The binder covers a mixed surface on the Peptidase M15A C-terminal domain-containing protein: strands bearing acidic and aromatic side chains, bordered by helices and loops that offer arginines, serines and an isoleucine.

Target sequence: MTKNFSYFEMIKSSTADRMGVSNEPTTEHVINLVNLCNFILQPVREQFGPIRISSGYRSPALNAKIGGSKTSQHCNGEAADFESSRVSNPDLARWIAKNLEFDQLILEFYDGKNPNSGWVHCSYKKDGNNRKSTLTALKVKGKTQYKKGLLS

Starting design, a helical minibinder of 63 residues: QLYLKLASPEGARAFDKHGFPDEFEAFREKLGEAGGDEEAPQRSFEEFKAINPEVVRLVKKSL

The two are predicted to dock like this:
């Protein structure tokens, strides 16, 4: 993909291995993954050091087997979920929002207090139709709520 | 409501500990699709649970 993000790292799935389901991307999905790495993940890696990819590409077949969203950008190779060991999730998300072109950026399960709670979800569209949409998923009184924007 | 316990940092850690990170992300995305319909998150969870009953059982037990 890029200097710090391999094809294997972006398509690896323990669930696919356990179920014997293919997680092989199409050529178009690989092109999307290359662009996601070039415009989101590699710049983040260069700014903050190593990041952990918790979820990358998910084939439509694998997604169907586990009941995932039919419209998931992970199924197109356009999205990844990740976190840094060196920077808080809110600061990671804020830097992306300020410095990069992206389609959707979600600060997931941030509890409003612990900077290491949750993770970052980010997507990128190679065709230039990036929305620059930002959301925060919060746990409020035991319920998950989605709020527009990134909470500081 | 069980889905609220699972859709949390604690739930995410439990999914990961049991080897189900892809299932957790799929679950999270289904809940996010629920939109403005107040009942849609519960319906999305019931669909996920019907497909992944053992995953839900194991994660619930560890919470």

All structures and binding outcomes here are computed, not measured. Each design makes one or more swaps in the current lead, the best binder so far, beginning with the starting design.

Is the effect of E23K on predicted affinity positive, negative, or null?

Result: Strongly negative. In binder helix 3, E23 forms a salt bridge with target R18, hydrogen-bonds to T15 and rests against I66. The variant cannot be placed reliably, but lysine would probably turn attraction to R18 into repulsion.

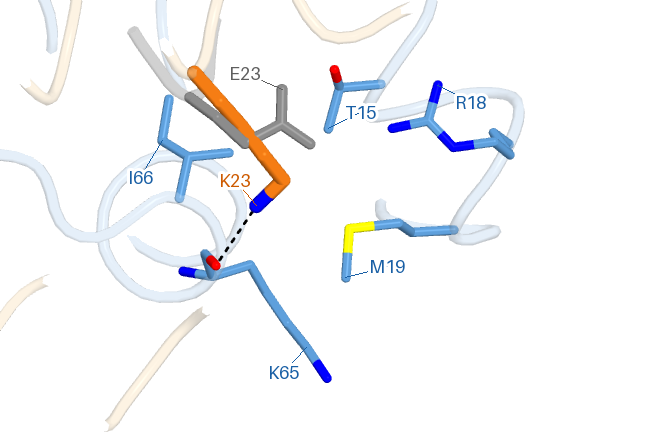
E23K near target T15, R18 and I66, with the old side chain gray, the new one orange and target residues blue. Only one of the repeated predictions is pictured each time, with dashes for its possible hydrogen bonds; the text follows the consensus of the predictions, so the two can differ.

Is the binder predicted to be worse than the current lead after L4Y+D22L?

Result: Yes, worse. Binder L4, in helix 1, lies against target G142 and K143, while binder D22, in helix 3, hydrogen-bonds to target S13. Leucine's side chain cannot make that bond, though the new pose is uncertain and neither swap is isolated here.

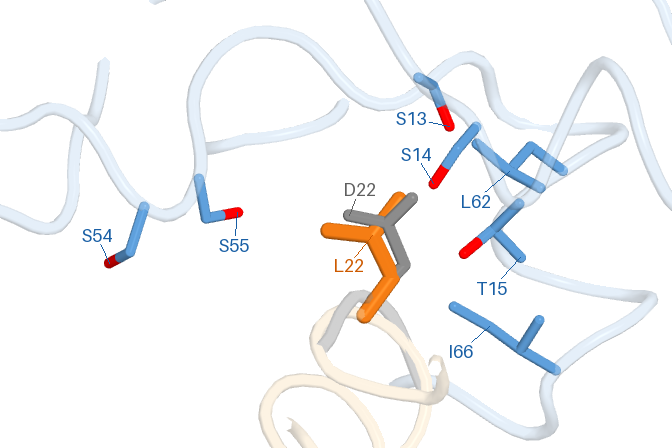
D22L near target S13, T15 and S55.

How does D22N+E33S stack up against the current lead on modelled binding?

Result: Far behind it. Binder helix 3 loses the carboxylates that hydrogen-bond to target S13 and S69, respectively. Both replacements are polar, so charge or reach may matter, but no dependable pose shows which.

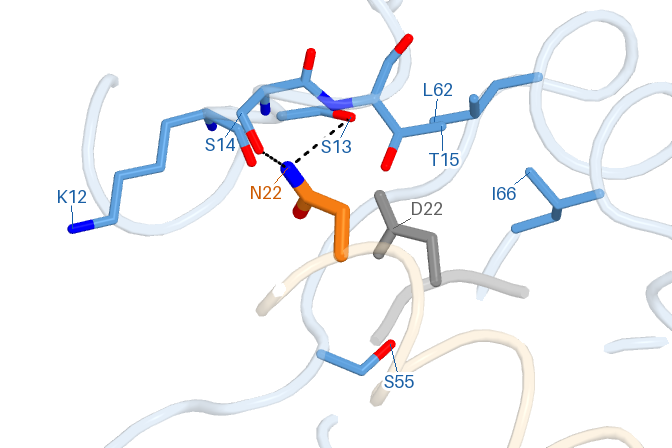
D22N near target S13, S14 and S55.

Where does E29D stand relative to the current lead in predicted binding?

Result: Behind it. E29, in binder helix 3, pairs with target R58 and hydrogen-bonds to S72. Aspartate keeps the charge but is a carbon shorter and may not reach these partners; its placement is unresolved.

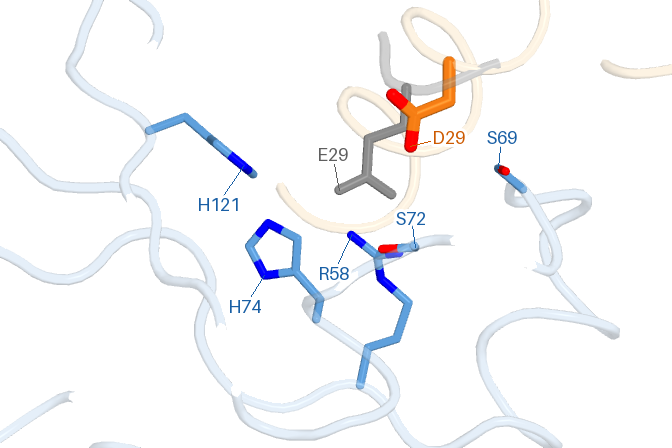
E29D near target R58, S69 and S72.

Does P9L+N52Q have a positive, negative, or null effect on computed affinity?

Result: Negative. P9, in binder helix 2, touches target F109, and binder loop residue N52 hydrogen-bonds to the backbone of target I66. Larger side chains could disturb either fit, but the modelled complex is too uncertain to say.

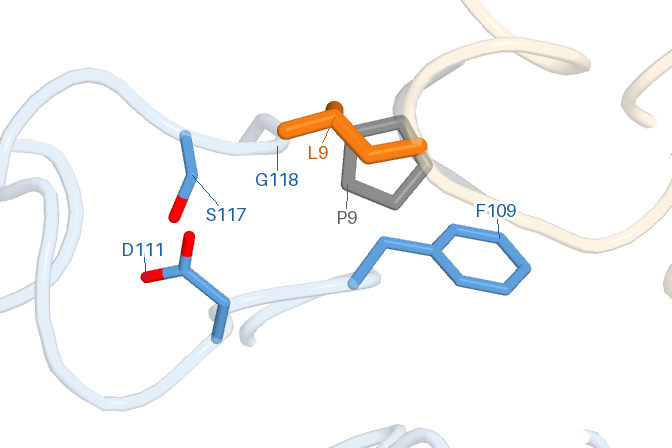
P9L near target F109, D111 and S117.

Is F48V expected to make a worse binder than the current lead?

Result: Yes, much worse. F48, in binder helix 4, only grazes target I66, so its contacts do not explain the drop, and the variant has no reliable pose. The ring may support the binder's own fold.

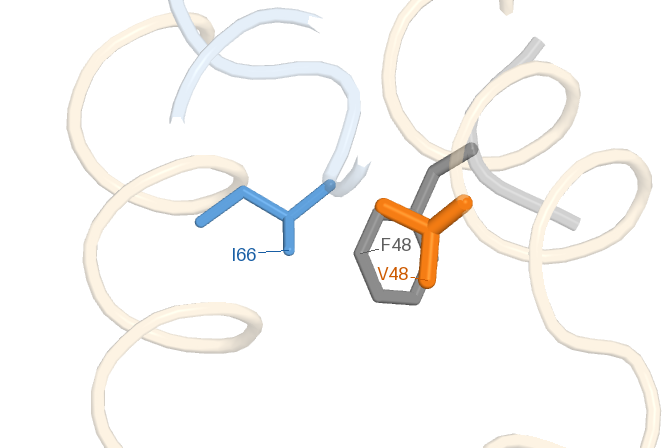
F48V near target I66.

How does F24R compare with the current lead on predicted binding?

Result: Far ahead of it. F24, in binder helix 3, lies against target F109 and W119. Arginine keeps that packing while adding salt bridges to target D81 and E108 and a hydrogen bond to S54. Its long stem and charged tip appear to suit a site where aromatic rings adjoin acids. Nearby, binder R28 gains a backbone hydrogen bond to target Y146. This design becomes the current lead.

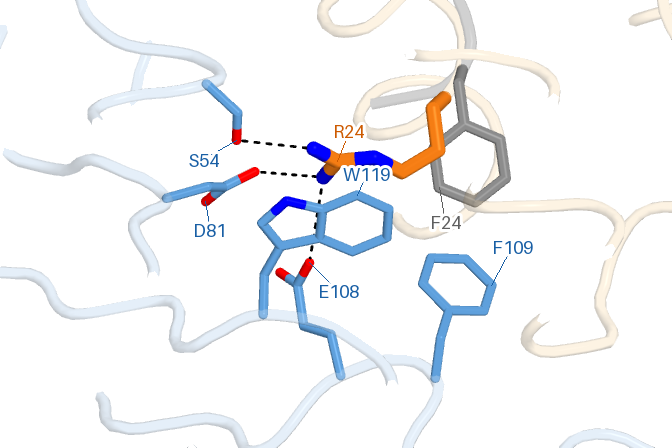
F24R among target S54, D81, E108, F109 and W119.

Where does V55L place against the current lead in computed binding?

Result: Behind it. Neither side chain at this position in binder helix 5 keeps steady contact with the target. Binder P9 regains contact with target F109, which does not account for the decline.

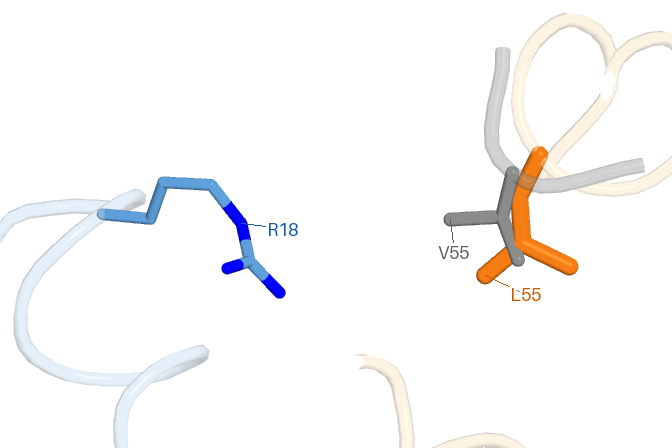
V55L with target R18.

Is the predicted effect of E25K on affinity positive, negative, or null?

Result: Strongly negative. In the current lead, E25 of helix 3 hydrogen-bonds to target H74 and H121 but sits near the like charges of D81 and E108. Lysine forms salt bridges with those acids, yet loses the H74 hydrogen bond, and binder R28 stops packing against target E108. A long cation may crowd a site already served by binder R24 and R28.

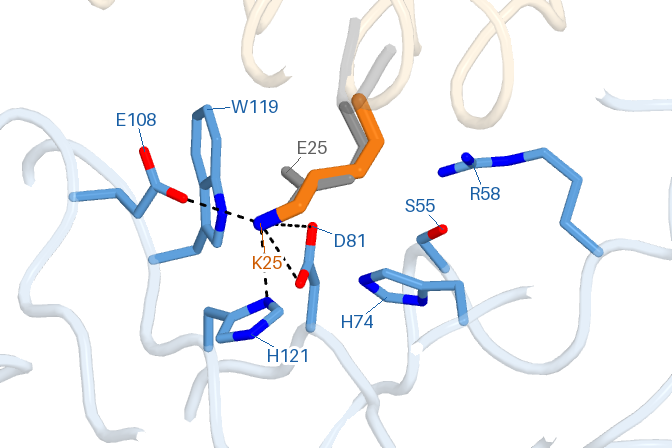
E25K among target H74, D81, E108 and H121.

Is modelled binding worse after A26F than in the current lead?

Result: Yes, far worse. A26, in binder helix 3, sits against target I66. No trustworthy pose emerges for the variant; a phenyl ring is probably too bulky where a methyl group lets the helix lie close.

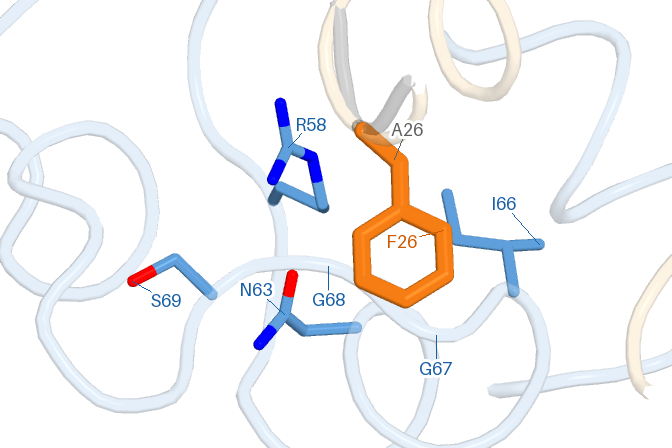
A26F, laid onto the earlier design's pose, near target R58, N63 and I66.

How does D16L fare against the current lead on expected binding?

Result: Far behind it. D16, in binder helix 2, touches target W119 in the current lead and pairs with target R52 in the starting design. Leucine may be unsuited to this partly charged setting, although its placement is uncertain.

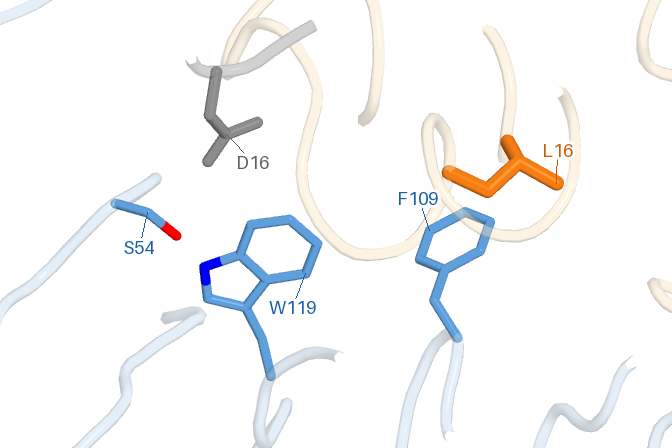
D16L, laid onto the earlier design's pose, near target S54, F109 and W119.

Where does E25S+R28S stand relative to the current lead in predicted binding?

Result: Ahead of it. In binder helix 3, S25 hydrogen-bonds to target R58, H74 and D81 without placing a negative charge beside acids. Binder S28 trades arginine's salt bridge with target E108 for hydrogen bonds to E108 and Y146, keeping the backbone bond to Y146. Binder R24 loses its salt bridge to target D81. Small hydroxyl side chains seem to fit this polar patch, though neither swap can claim the gain alone. Both carry forward.

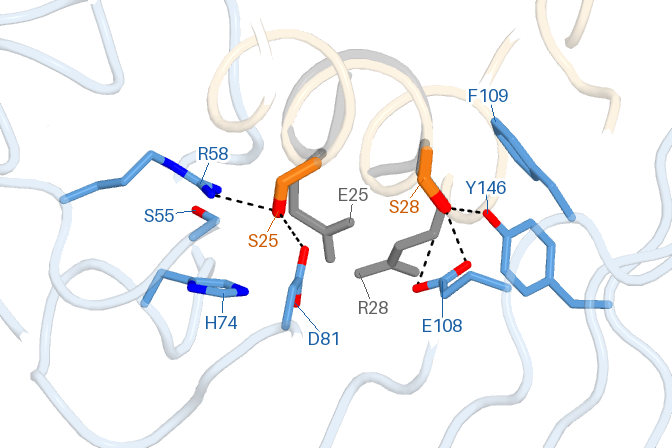
E25S+R28S among target R58, H74, D81, E108 and Y146.

Is the effect of L4Y on computed affinity positive, negative, or null?

Result: Null. Tyrosine in binder helix 1 lies against target G142 and K143 as leucine does, although a backbone hydrogen bond to K139 disappears. This tolerance hints that D22L was the costly half of L4Y+D22L, albeit in a different background. The current lead keeps L4.

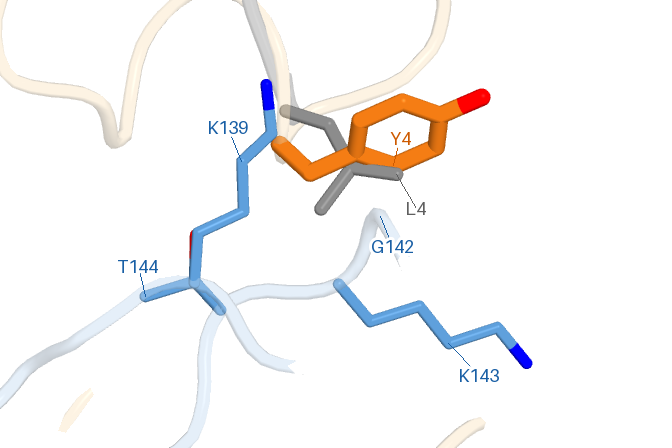
L4Y near target K139, G142 and K143.

Does A12L+S28R give a worse predicted binder than the current lead?

Result: Yes, worse. L12, in binder helix 2, touches target F109 as well as W119, and binder R28 recovers the salt bridge with target E108 at the cost of serine's side-chain hydrogen bonds. Binder A7 loses packing against target F109 and T144, as does binder P9 against target D111. Added bulk from either swap may displace these neighbours.

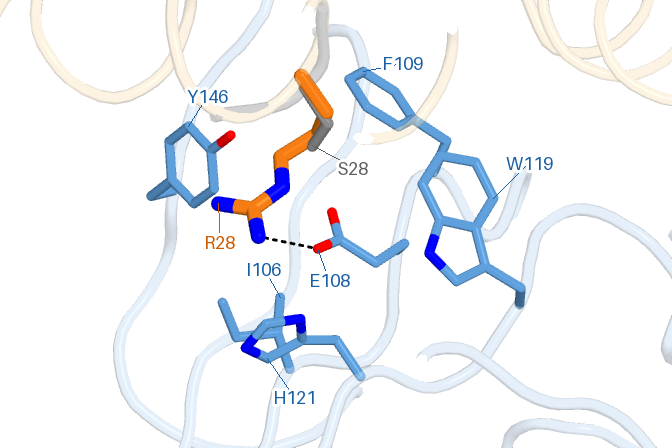
S28R among target E108, F109, W119 and Y146.

How does G32R stack up against the current lead on modelled binding?

Result: Ahead of it. G32, in binder helix 3, scarcely reaches target Y146. Arginine lies along target I106 and Y146 and forms a salt bridge with E108. Filling this space apparently outweighs the packing lost at binder S28, K30 and L31. The swap joins the current lead.

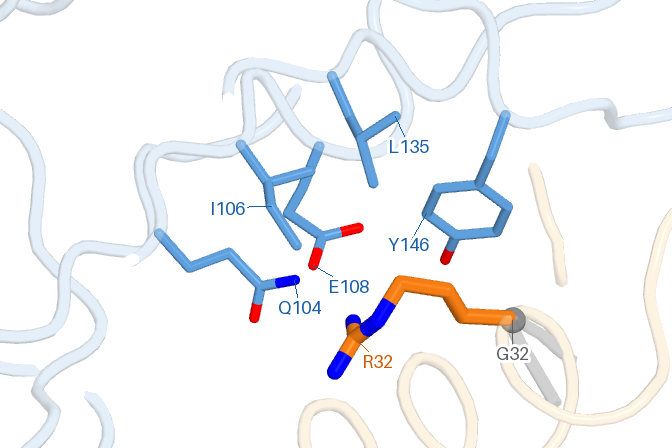
G32R near target I106, E108 and Y146.

Where does F20V+L31F rank against the current lead in expected binding?

Result: Far behind it. Binder loop residue F20 rests against target R18, which the smaller valine hardly reaches. F31, in binder helix 3, gains packing against target T144 and Y146, but binder S28 loses its hydrogen bonds to target E108 and Y146. Either loss could contribute.

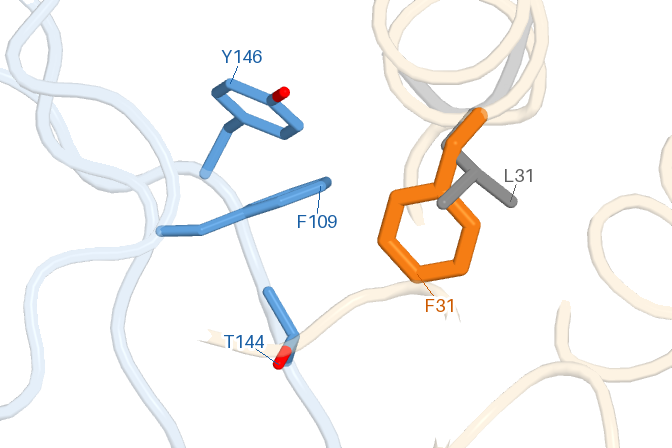
L31F, from F20V+L31F, near target F109, T144 and Y146.

Is the effect of L31F alone on predicted affinity positive, negative, or null?

Result: Negative. Binder L31 only brushes target F109 and Y146. Phenylalanine again adds packing while binder S28 loses the same hydrogen bonds, suggesting a poor trade. The steeper fall with F20V included implies that binder F20 matters too.

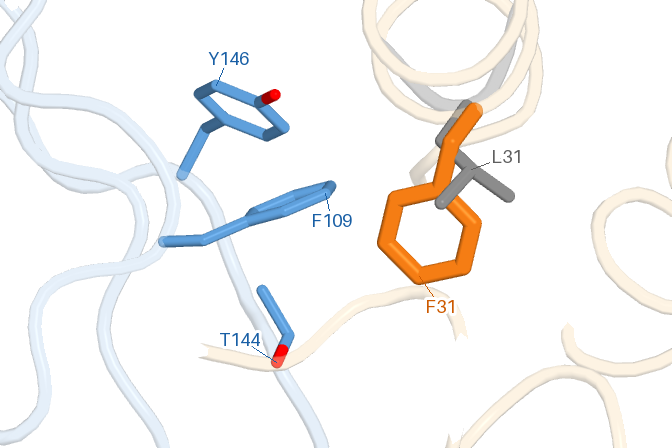
L31F near target F109, T144 and Y146.

Is the binder predicted to be worse than the current lead after F27K?

Result: Yes, much worse. F27, in binder helix 3, has no lasting target contact, and lysine merely grazes target F109. Binder E29 loses its hold on target S69, while binder K30 and E33 gain contacts with that loop. The ring may brace the helix from within, but the contacts alone do not establish this.

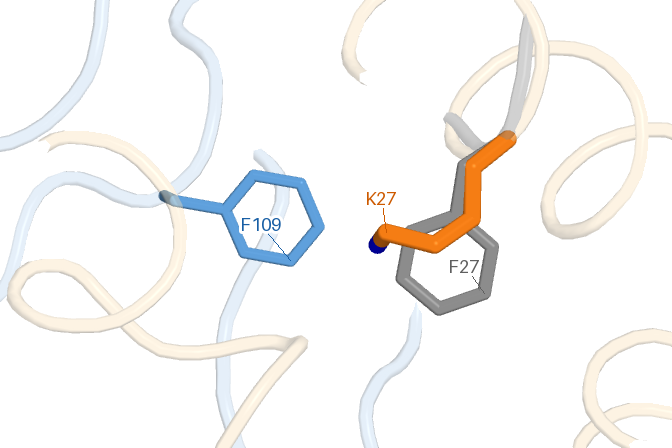
F27K near target F109.

The best design overall carries F24R+E25S+R28S+G32R and is predicted to bind far better than the starting design.

Its sequence: QLYLKLASPEGARAFDKHGFPDERSAFSEKLREAGGDEEAPQRSFEEFKAINPEVVRLVKKSL

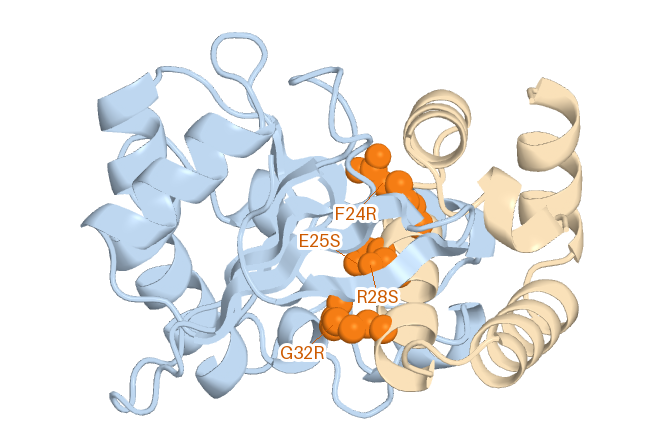
The final complex, with the target pale blue, the binder pale orange and side chains that differ from the start as orange spheres.

The predictions favor an interface carried by binder helix 3. Arginine suits positions 24 and 32, where it combines packing with polar contact: in the final complex, R24 meets target W119 and S54, and R32 meets target I106, Y146 and E108. Serines at binder 25 and 28, favored as a pair, hydrogen-bond to target R58, H74, D81, E108 and Y146. Glutamates at binder 23 and 29 match target R18 and R58, and alanine at 26 fits against target I66.

The predictions also favor keeping binder D16 and F20, along with F27 and F48 despite their scant target contact. Support for binder D22 and E33 comes only from combined swaps, while position 4 accepts leucine or tyrosine. The changes to avoid in the binder are lysine at 23 or 25, a shorter acid at 29, and phenylalanine at 26 or 31. On this surface, an added salt bridge or packing contact can lower predicted binding when it comes at the expense of well-placed hydrogen bonds.